# Binder design against Ac53

The target is Ac53, from Alphabaculovirus.

Target sequence: MCDKKAYMYRLFKEMWQSIEVTCPICYDKIENDGIVIVSEHATLNLEKMFHKSCLAKWYASTHNKQRDPFNRVIKYKFHFPPKTFEECSCMLDQIKGFIGDERADKVYKIEYERVNQQKELDIELDFDKLLKY

Starting minibinder: SDRAIKRRLLFLFLRRSRRKFRAAGFDDDEIRLFEKNMMALFGSLIEERSLRDYIRALKRADEIVDRFLRDYEEAVARQ

The two are predicted to dock like this:
């Protein structure tokens, strides 16, 4: 039996892990043990993720559990990568578009629809040609 | 601007991926979930990566899509 959710979760996990991110506390690469912060502005910022252990050590020495090391008010914390398909879906439900704003979502939807109507797509998306320069 | 170019490349990648997923039998809800994942991930990188690094990241993502779909179609064929 093919479990489509399990396959899609593996795809999403691989996509998320394909992006190299470093923990700003220890300056080492985050692989499977990261924490993603969704801030009070409902934004995702991959450059402001932390190792789970590094964030725990940070909070051992602070009184303010409501804020992360960048002084952002924490609204949600999720594993990086999300541990399950359901966690991934939940995390995406908390993000309001690219920049955490429903108006921004509308702007990006309109722009994406314009791209979908253009006929010159295959020539413009040749990654090897784009990287030659 | 570099931002505008990166955003256009992301949307071209999504359109190309949508066609691949539809050909493999994924429905609209599944494709929308994929698109939302990619927008969250690669949209968040627009401000943080150079144009060249962004293109490399999208190339890698395109390769991941292709491998995923080959593996999925092989698994379905074995049933």
């Amino acid at each position: 039996m093919c479990d489509k959710k399990a396959y899609m979760y593996r795809l999403f996990k691989e996509m998320w892990q394909s992006i190299e991110v470093t923990c700003p506390i220890c300056y080492d690469k985050i692989e499977n043990d990261g924490i993603v912060i969704v801030s009070e502005h409902a934004t995702l910022n991959l450059e402001k993720m932390f190792h789970k252990s590094c964030l725990a050590k940070w909070y051992a020495s602070t009184h303010n559990k409501q804020r992360d090391p960048f002084n952002r008010v924490i609204k949600y914390k999720f594993h990086f990568p999300p541990k399950t398909f359901e966690e991934c879906s939940c995390m995406l439900d908390q993000i309001k578009g690219f920049i955490g704003d429903e108006r921004a979502d509308k702007v990006y939807k309109i722009e994406y629809e314009r791209v979908n109507q253009q006929k010159e797509l295959d020539i413009e998306l040749d990654f090897d040609k784009l990287l030659k320069y | 601007s570099d931002r505008a170019i990166k955003r256009r490349l992301l949307f071209l990648f999504l359109r190309r991926s949508r066609r691949k997923f539809r050909a493999a039998g994924f429905d609209d809800d599944e494709i929308r979930l994929f698109e939302k994942n990619m927008m969250a991930l690669f949209g968040s990188l627009i401000e943080e990566r150079s144009l060249r690094d962004y293109i490399r990241a999208l190339k890698r993502a395109d390769e991941i899509v292709d491998r995923f779909l080959r593996d999925y179609e092989e698994a379905v064929a074995r049933q």

All structures and binding changes here are computed predictions, and none is confirmed by measurement.

## Helix 2 and its neighbors

Q: Are binder mutations E to D at position 30, K to R at 36 and E to R at 48 likely to make it stickier? The originals touch target K4/M8, L92/D93 and E47, respectively.

A: No, predicted binding is about unchanged, and the starting design remains the current lead. D30 and R36 keep their charges and salt bridges, which may explain the tolerance.

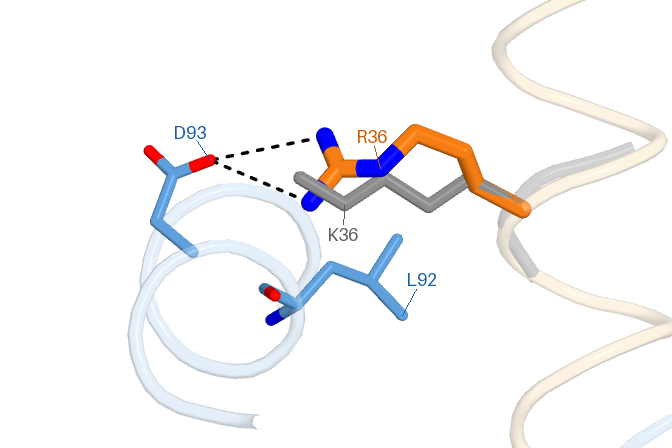
K to R at 36 beside target L92 and D93, with old side chains gray, new ones orange and target residues blue. Throughout, dashed lines are the polar contacts of just the one model drawn; a bond that most other predictions lack is treated as absent in the text.

Q: How do R to A at position 7, F to M at 21 and F to K at 34 affect predicted affinity? R7 touches target Y108/E111, while both phenylalanines meet L11 and F34 also meets F12.

A: They are strongly detrimental, and no reliable pose emerges. Putting lysine's charge against a greasy patch is one plausible cause.

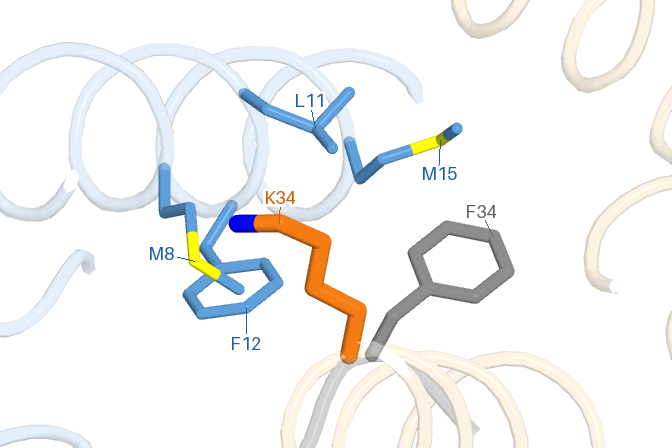
F to K at 34, overlaid on the earlier pose, with target L11 and F12.

Q: Is binding predicted to tighten or loosen with E to F at position 30, E to L at 35, K to I at 59 and I to L at 64? The originals touch target K4/M8, Y112, F127/D128 and E14/M15.

A: It loosens greatly. Salt bridges to target K4 and D128 vanish, as does a hydrogen bond to Y112, suggesting that hydrophobic packing cannot replace these polar links.

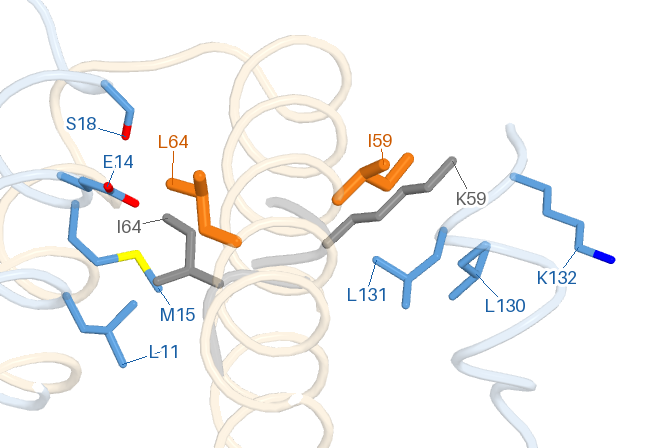
I to L at 64 and K to I at 59, with target E14, M15 and L131.

Q: Are R to I at position 8, L to N at 9, G to A at 43 and F to Y at 68 likely to add grip? The first three only graze the target; F68 rests on its Y7/L11.

A: No, predicted binding holds level. The first three stay peripheral, and Y68 keeps a ring on target L11, so probably little is disturbed.

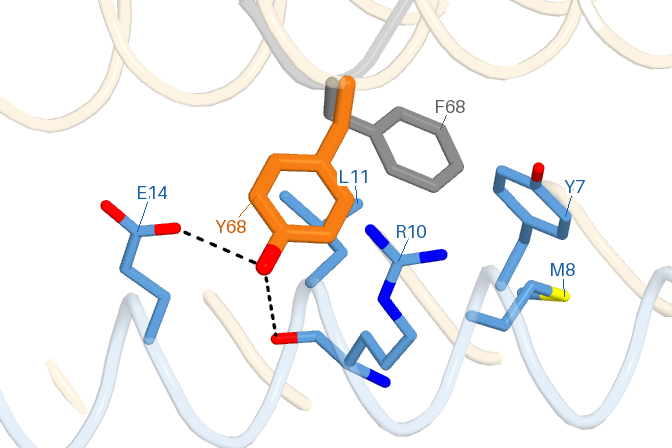
F to Y at 68, with target Y7 and L11.

Q: What is the predicted effect of F to M at position 21, N to H at 37, M to K at 39 and R to L at 49? The originals touch target L11, F12/W16/L92, F98/Y112 and E20/E47.

A: Detrimental. H37 additionally reaches target C88, but M21 and L49 lose steady contact, and K39 brings charge among aromatic rings. Those costs may outweigh any gain.

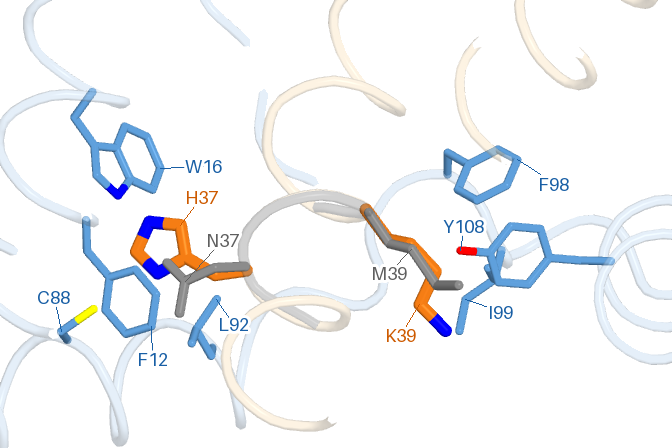
N to H at 37 and M to K at 39, with target W16, C88 and F98.

Q: Should we expect tighter or looser binding from L to M at position 33, A to E at 40, L to F at 58 and D to E at 62? L33 touches target F12/F85, A40 skims L92/I95, and the others meet F127.

A: Looser, in the prediction. M33 extends to target C88, S89 and L92, but E40 presses a charge against hydrophobic L92 and I95, a possible penalty.

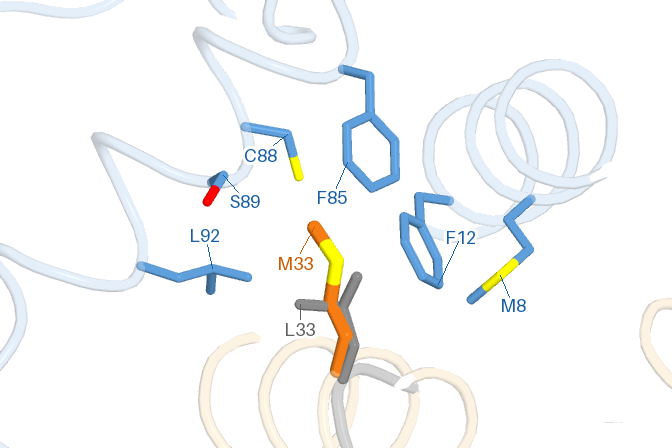
L to M at 33, with target F12, F85, C88, S89 and L92.

## Helix 1 and the target's F12 patch

Q: Are R to K at position 15, L to F at 33, K to R at 36 and N to H at 37 likely to make the binder stickier? The originals touch target V115/N116/Q118/L121, F12/F85, L92/D93 and F12/W16/L92.

A: Yes, it is predicted to be stickier, and this candidate becomes the current lead with all four mutations. K15 keeps the hydrogen bonds to the target backbone, F33 adds C88, S89 and L92, and H37 adds C88 while still bonding to W16. The two rings may fill this patch together, though no single mutation can be credited.

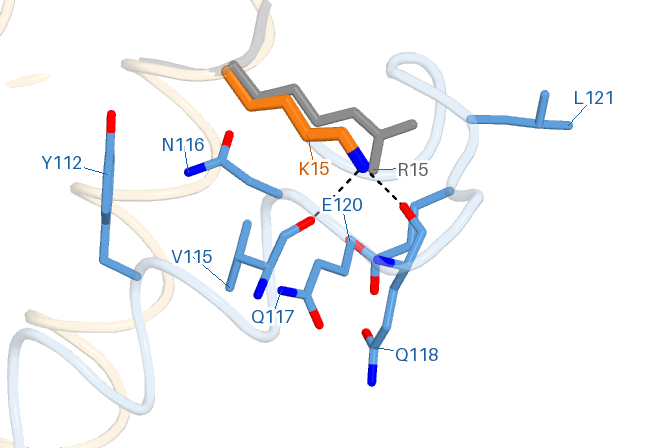
R to K at 15, with target V115, N116, Q118 and L121.

Q: How would you classify R to M at position 7, R to Y at 16 and E to Q at 48? The originals touch target Y108/E111, L125 and E47.

A: Neutral for predicted affinity, so the current lead stays. All three keep those neighbors, and Y16 hydrogen-bonds to the backbone of target I123 instead of L125. Their charges seem dispensable.

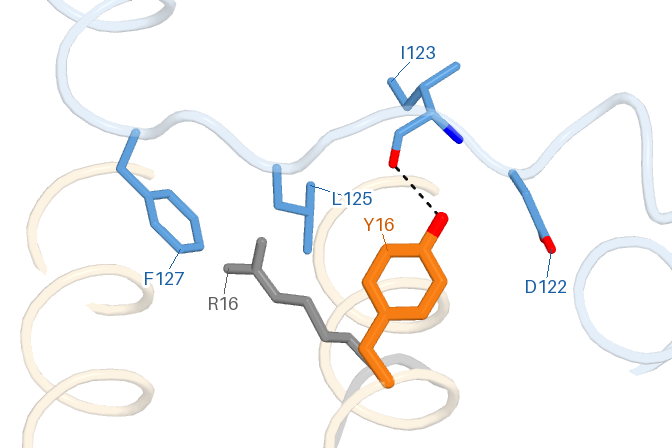
R to Y at 16, with target I123 and L125.

Q: Does modelled binding tighten or loosen with K to S at position 15, F to M at 33, R to Y at 36 and H to F at 37? K15 bonds to target V115/Q118, F33 covers the F12 patch, R36 bonds to L92, and H37 to W16.

A: It loosens, and the pose shifts. Those hydrogen bonds disappear, and F37 moves toward target F80/P82. Phenylalanine lacks histidine's ring nitrogens, which may help fix the binder's position.

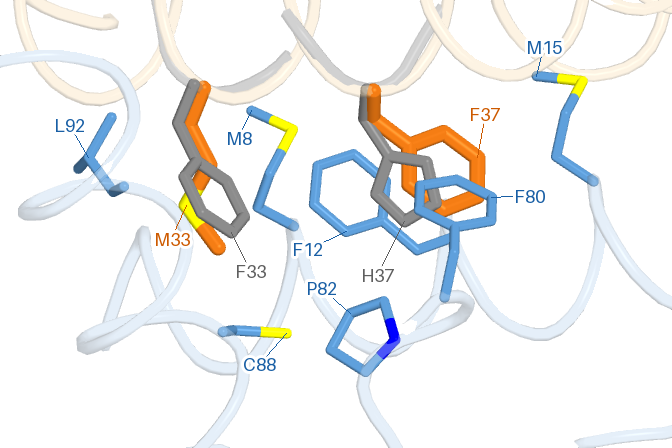
H to F at 37 and F to M at 33, the old binder overlaid on the new pose, with target F12, F80 and P82.

## Helix 3 and the end of helix 2

Q: Are L to Q at position 14, R to F at 56 and A to S at 61 likely to improve binding? L14 grazes target Y112, R56 touches L131, and A61 touches M15.

A: No, binding is predicted to weaken, with a shifted pose. Q14 makes no lasting contact, while F56 and S61 keep their partners. The contacts offer no clear explanation.

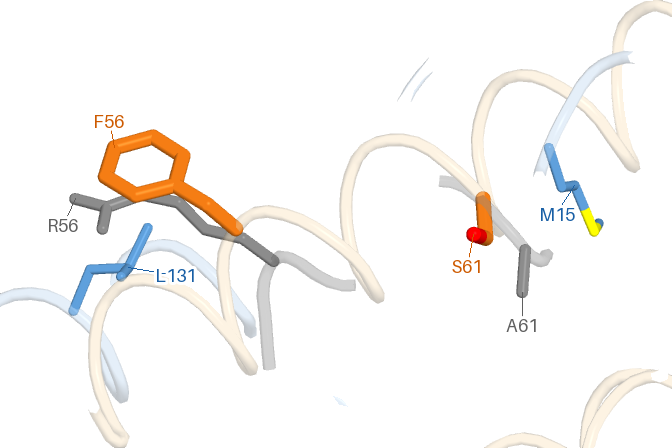
A to S at 61 and R to F at 56, with target M15 and L131.

Q: What is the predicted effect of L to I at position 41, E to P at 47 and E to S at 48? L41 touches target M15/W16/I19/L46, binder E47 skims Y108, and E48 lies against the target's E47.

A: Enhancing, and all three carry forward in the current lead. I41 keeps its partners except M15, P47 stays peripheral, and S48 hydrogen-bonds to target E47. Relief of charge repulsion alone seems insufficient, since candidates with R48 or Q48 were neutral.

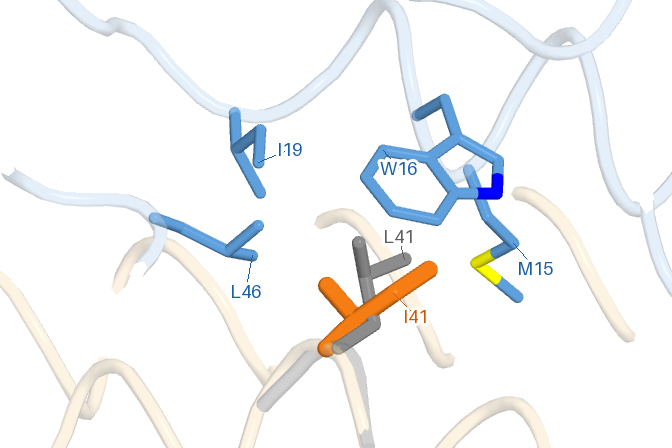
L to I at 41, with target M15, W16, I19 and L46.

## Aromatic contacts and their surroundings

Q: Would F to W at position 11, F to Q at 21 and F to N at 68 tighten or loosen binding? The originals touch target Y108/E111/Y112/V115, L11 and Y7/M8/L11.

A: Much looser binding is predicted. W11 loses target Y112, Q21 hardly reaches L11, and N68 loses M8 while bonding to E14. Polar amides probably cover this hydrophobic surface poorly.

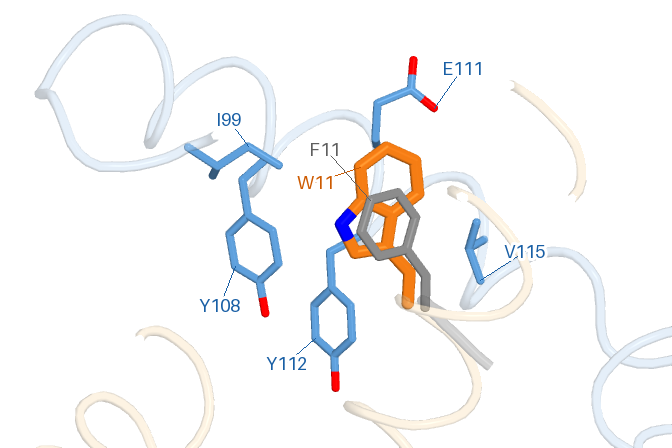
F to W at 11, with target Y108, E111, Y112 and V115.

Q: Are K to R at position 15, F to L at 33, I to L at 41 and R to L at 49 likely to add stickiness? The outgoing residues touch target V115/Q118, the F12 patch, W16/I19/L46 and E20.

A: No, predicted binding is far weaker. L41 regains target M15, but L33 gives up C88, S89 and L92, and backbone hydrogen bonds to Q118 and E20 go. These losses plausibly add up.

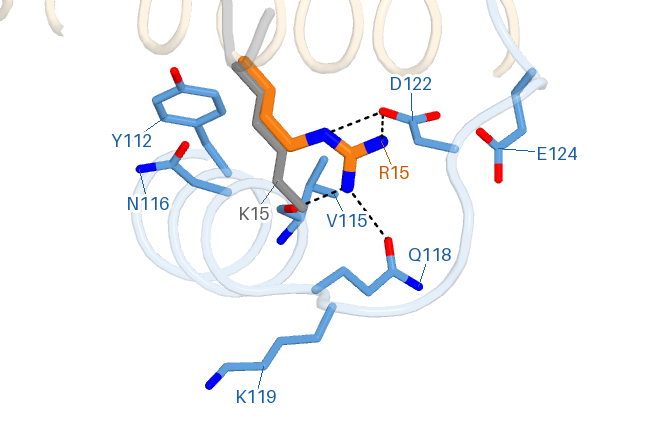
K to R at 15, with target V115, N116 and Q118.

Q: How would you classify R to Q at position 19, F to V at 26, G to Y at 43 and S to E at 48? The originals touch target D122, K4/M8, Y108 and E47.

A: Strongly detrimental to predicted affinity. Q19 trades a salt bridge for a hydrogen bond, V26 falls out of contact, and E48 restores like charge beside target E47. Y43 meets target I99/Y108 but may crowd them.

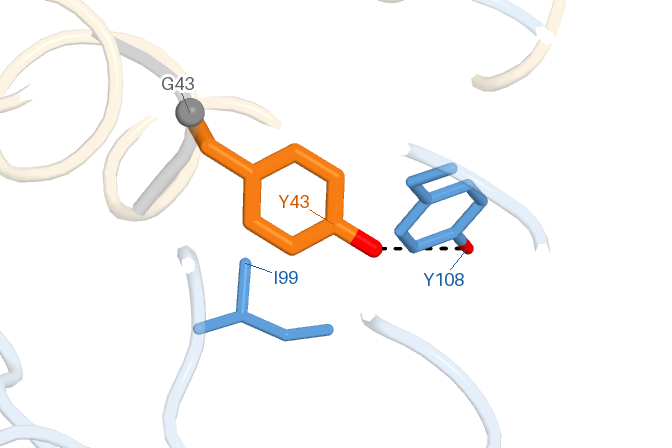
G to Y at 43, with target I99 and Y108.

Q: Is tighter or looser binding expected from F to W at position 33, A to L at 40 and R to S at 60? F33 covers the target's F12 patch, A40 skims L44/I95, and R60 bonds to S18.

A: Looser, in the model. W33 hydrogen-bonds to target S89 and L40 gains packing, but S60 loses its bond and binder H37 leaves target W16. The added bulk may displace the histidine.

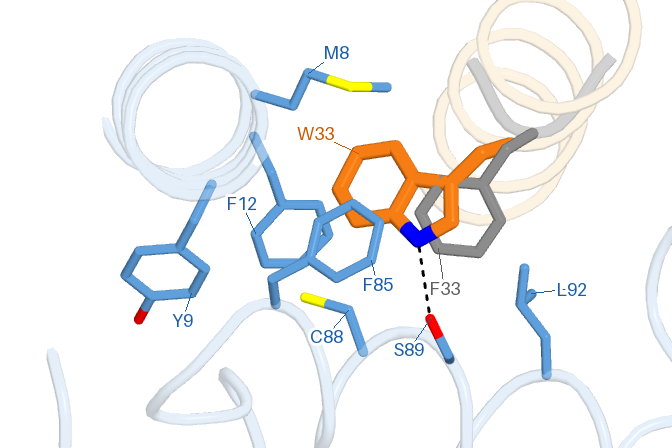
F to W at 33, with target F12, F85, C88 and S89.

Q: Are L to N at position 9, F to M at 11, F to L at 33 and S to E at 44 likely to strengthen binding? L9 touches target L130, F11 the Y108/Y112 surface and F33 the F12 patch; S44 grazes L46.

A: No, predicted binding falls sharply. N9 slips from target L130, M11 loses Y108, L33 retains only F12/F85, and E44 sets a charge against L46. Losing both rings is a likely contributor.

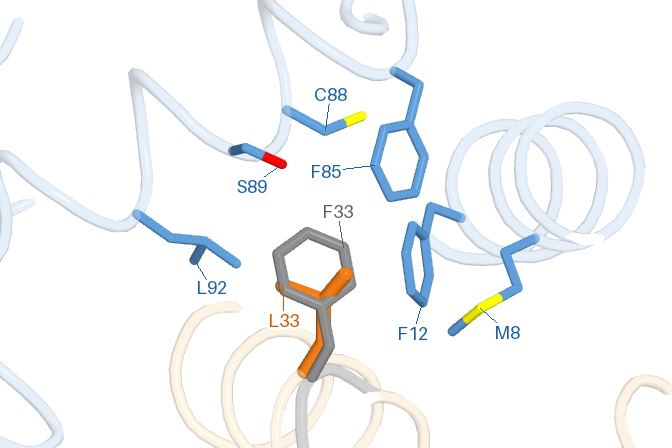
F to L at 33, with target F12, F85, C88, S89 and L92.

## What Ac53 wants from a binder

The best design carries K15, F33, R36, H37, I41, P47 and S48, and is predicted to bind far better than the start.

Final sequence: SDRAIKRRLLFLFLKRSRRKFRAAGFDDDEIRFFERHMMAIFGSLIPSRSLRDYIRALKRADEIVDRFLRDYEEAVARQ

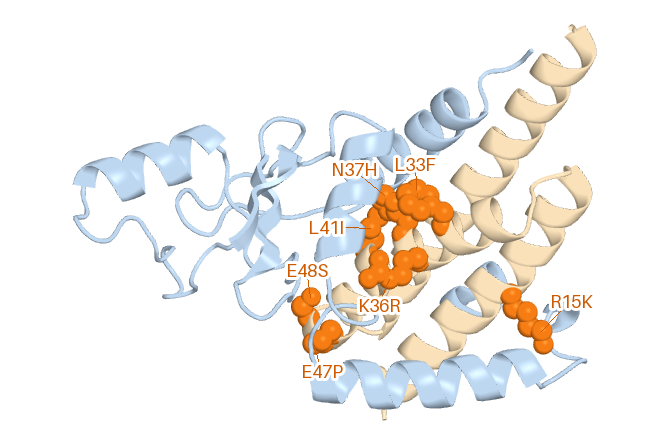
The final complex, target pale blue and binder pale orange, with side chains that differ from the start as orange spheres.

The predictions favor a hydrophobic center on helix 2: binder F33 and H37 over target F12, C88 and L92, with histidine bonding to W16, and I41 against W16, I19 and L46. Phenylalanines at binder positions 11, 21, 26 and 34 and a ring at 68 extend the coverage.

Around this center, they favor binder K15, R49 and R60 bonding to the target backbone, salt bridges from positions 19, 30 and 59, and a small polar residue at 48. They disfavor charges against greasy patches, smaller replacements for the rings, and tryptophan at 11 or 33. Because mutations always come in groups, each single-position preference remains an inference.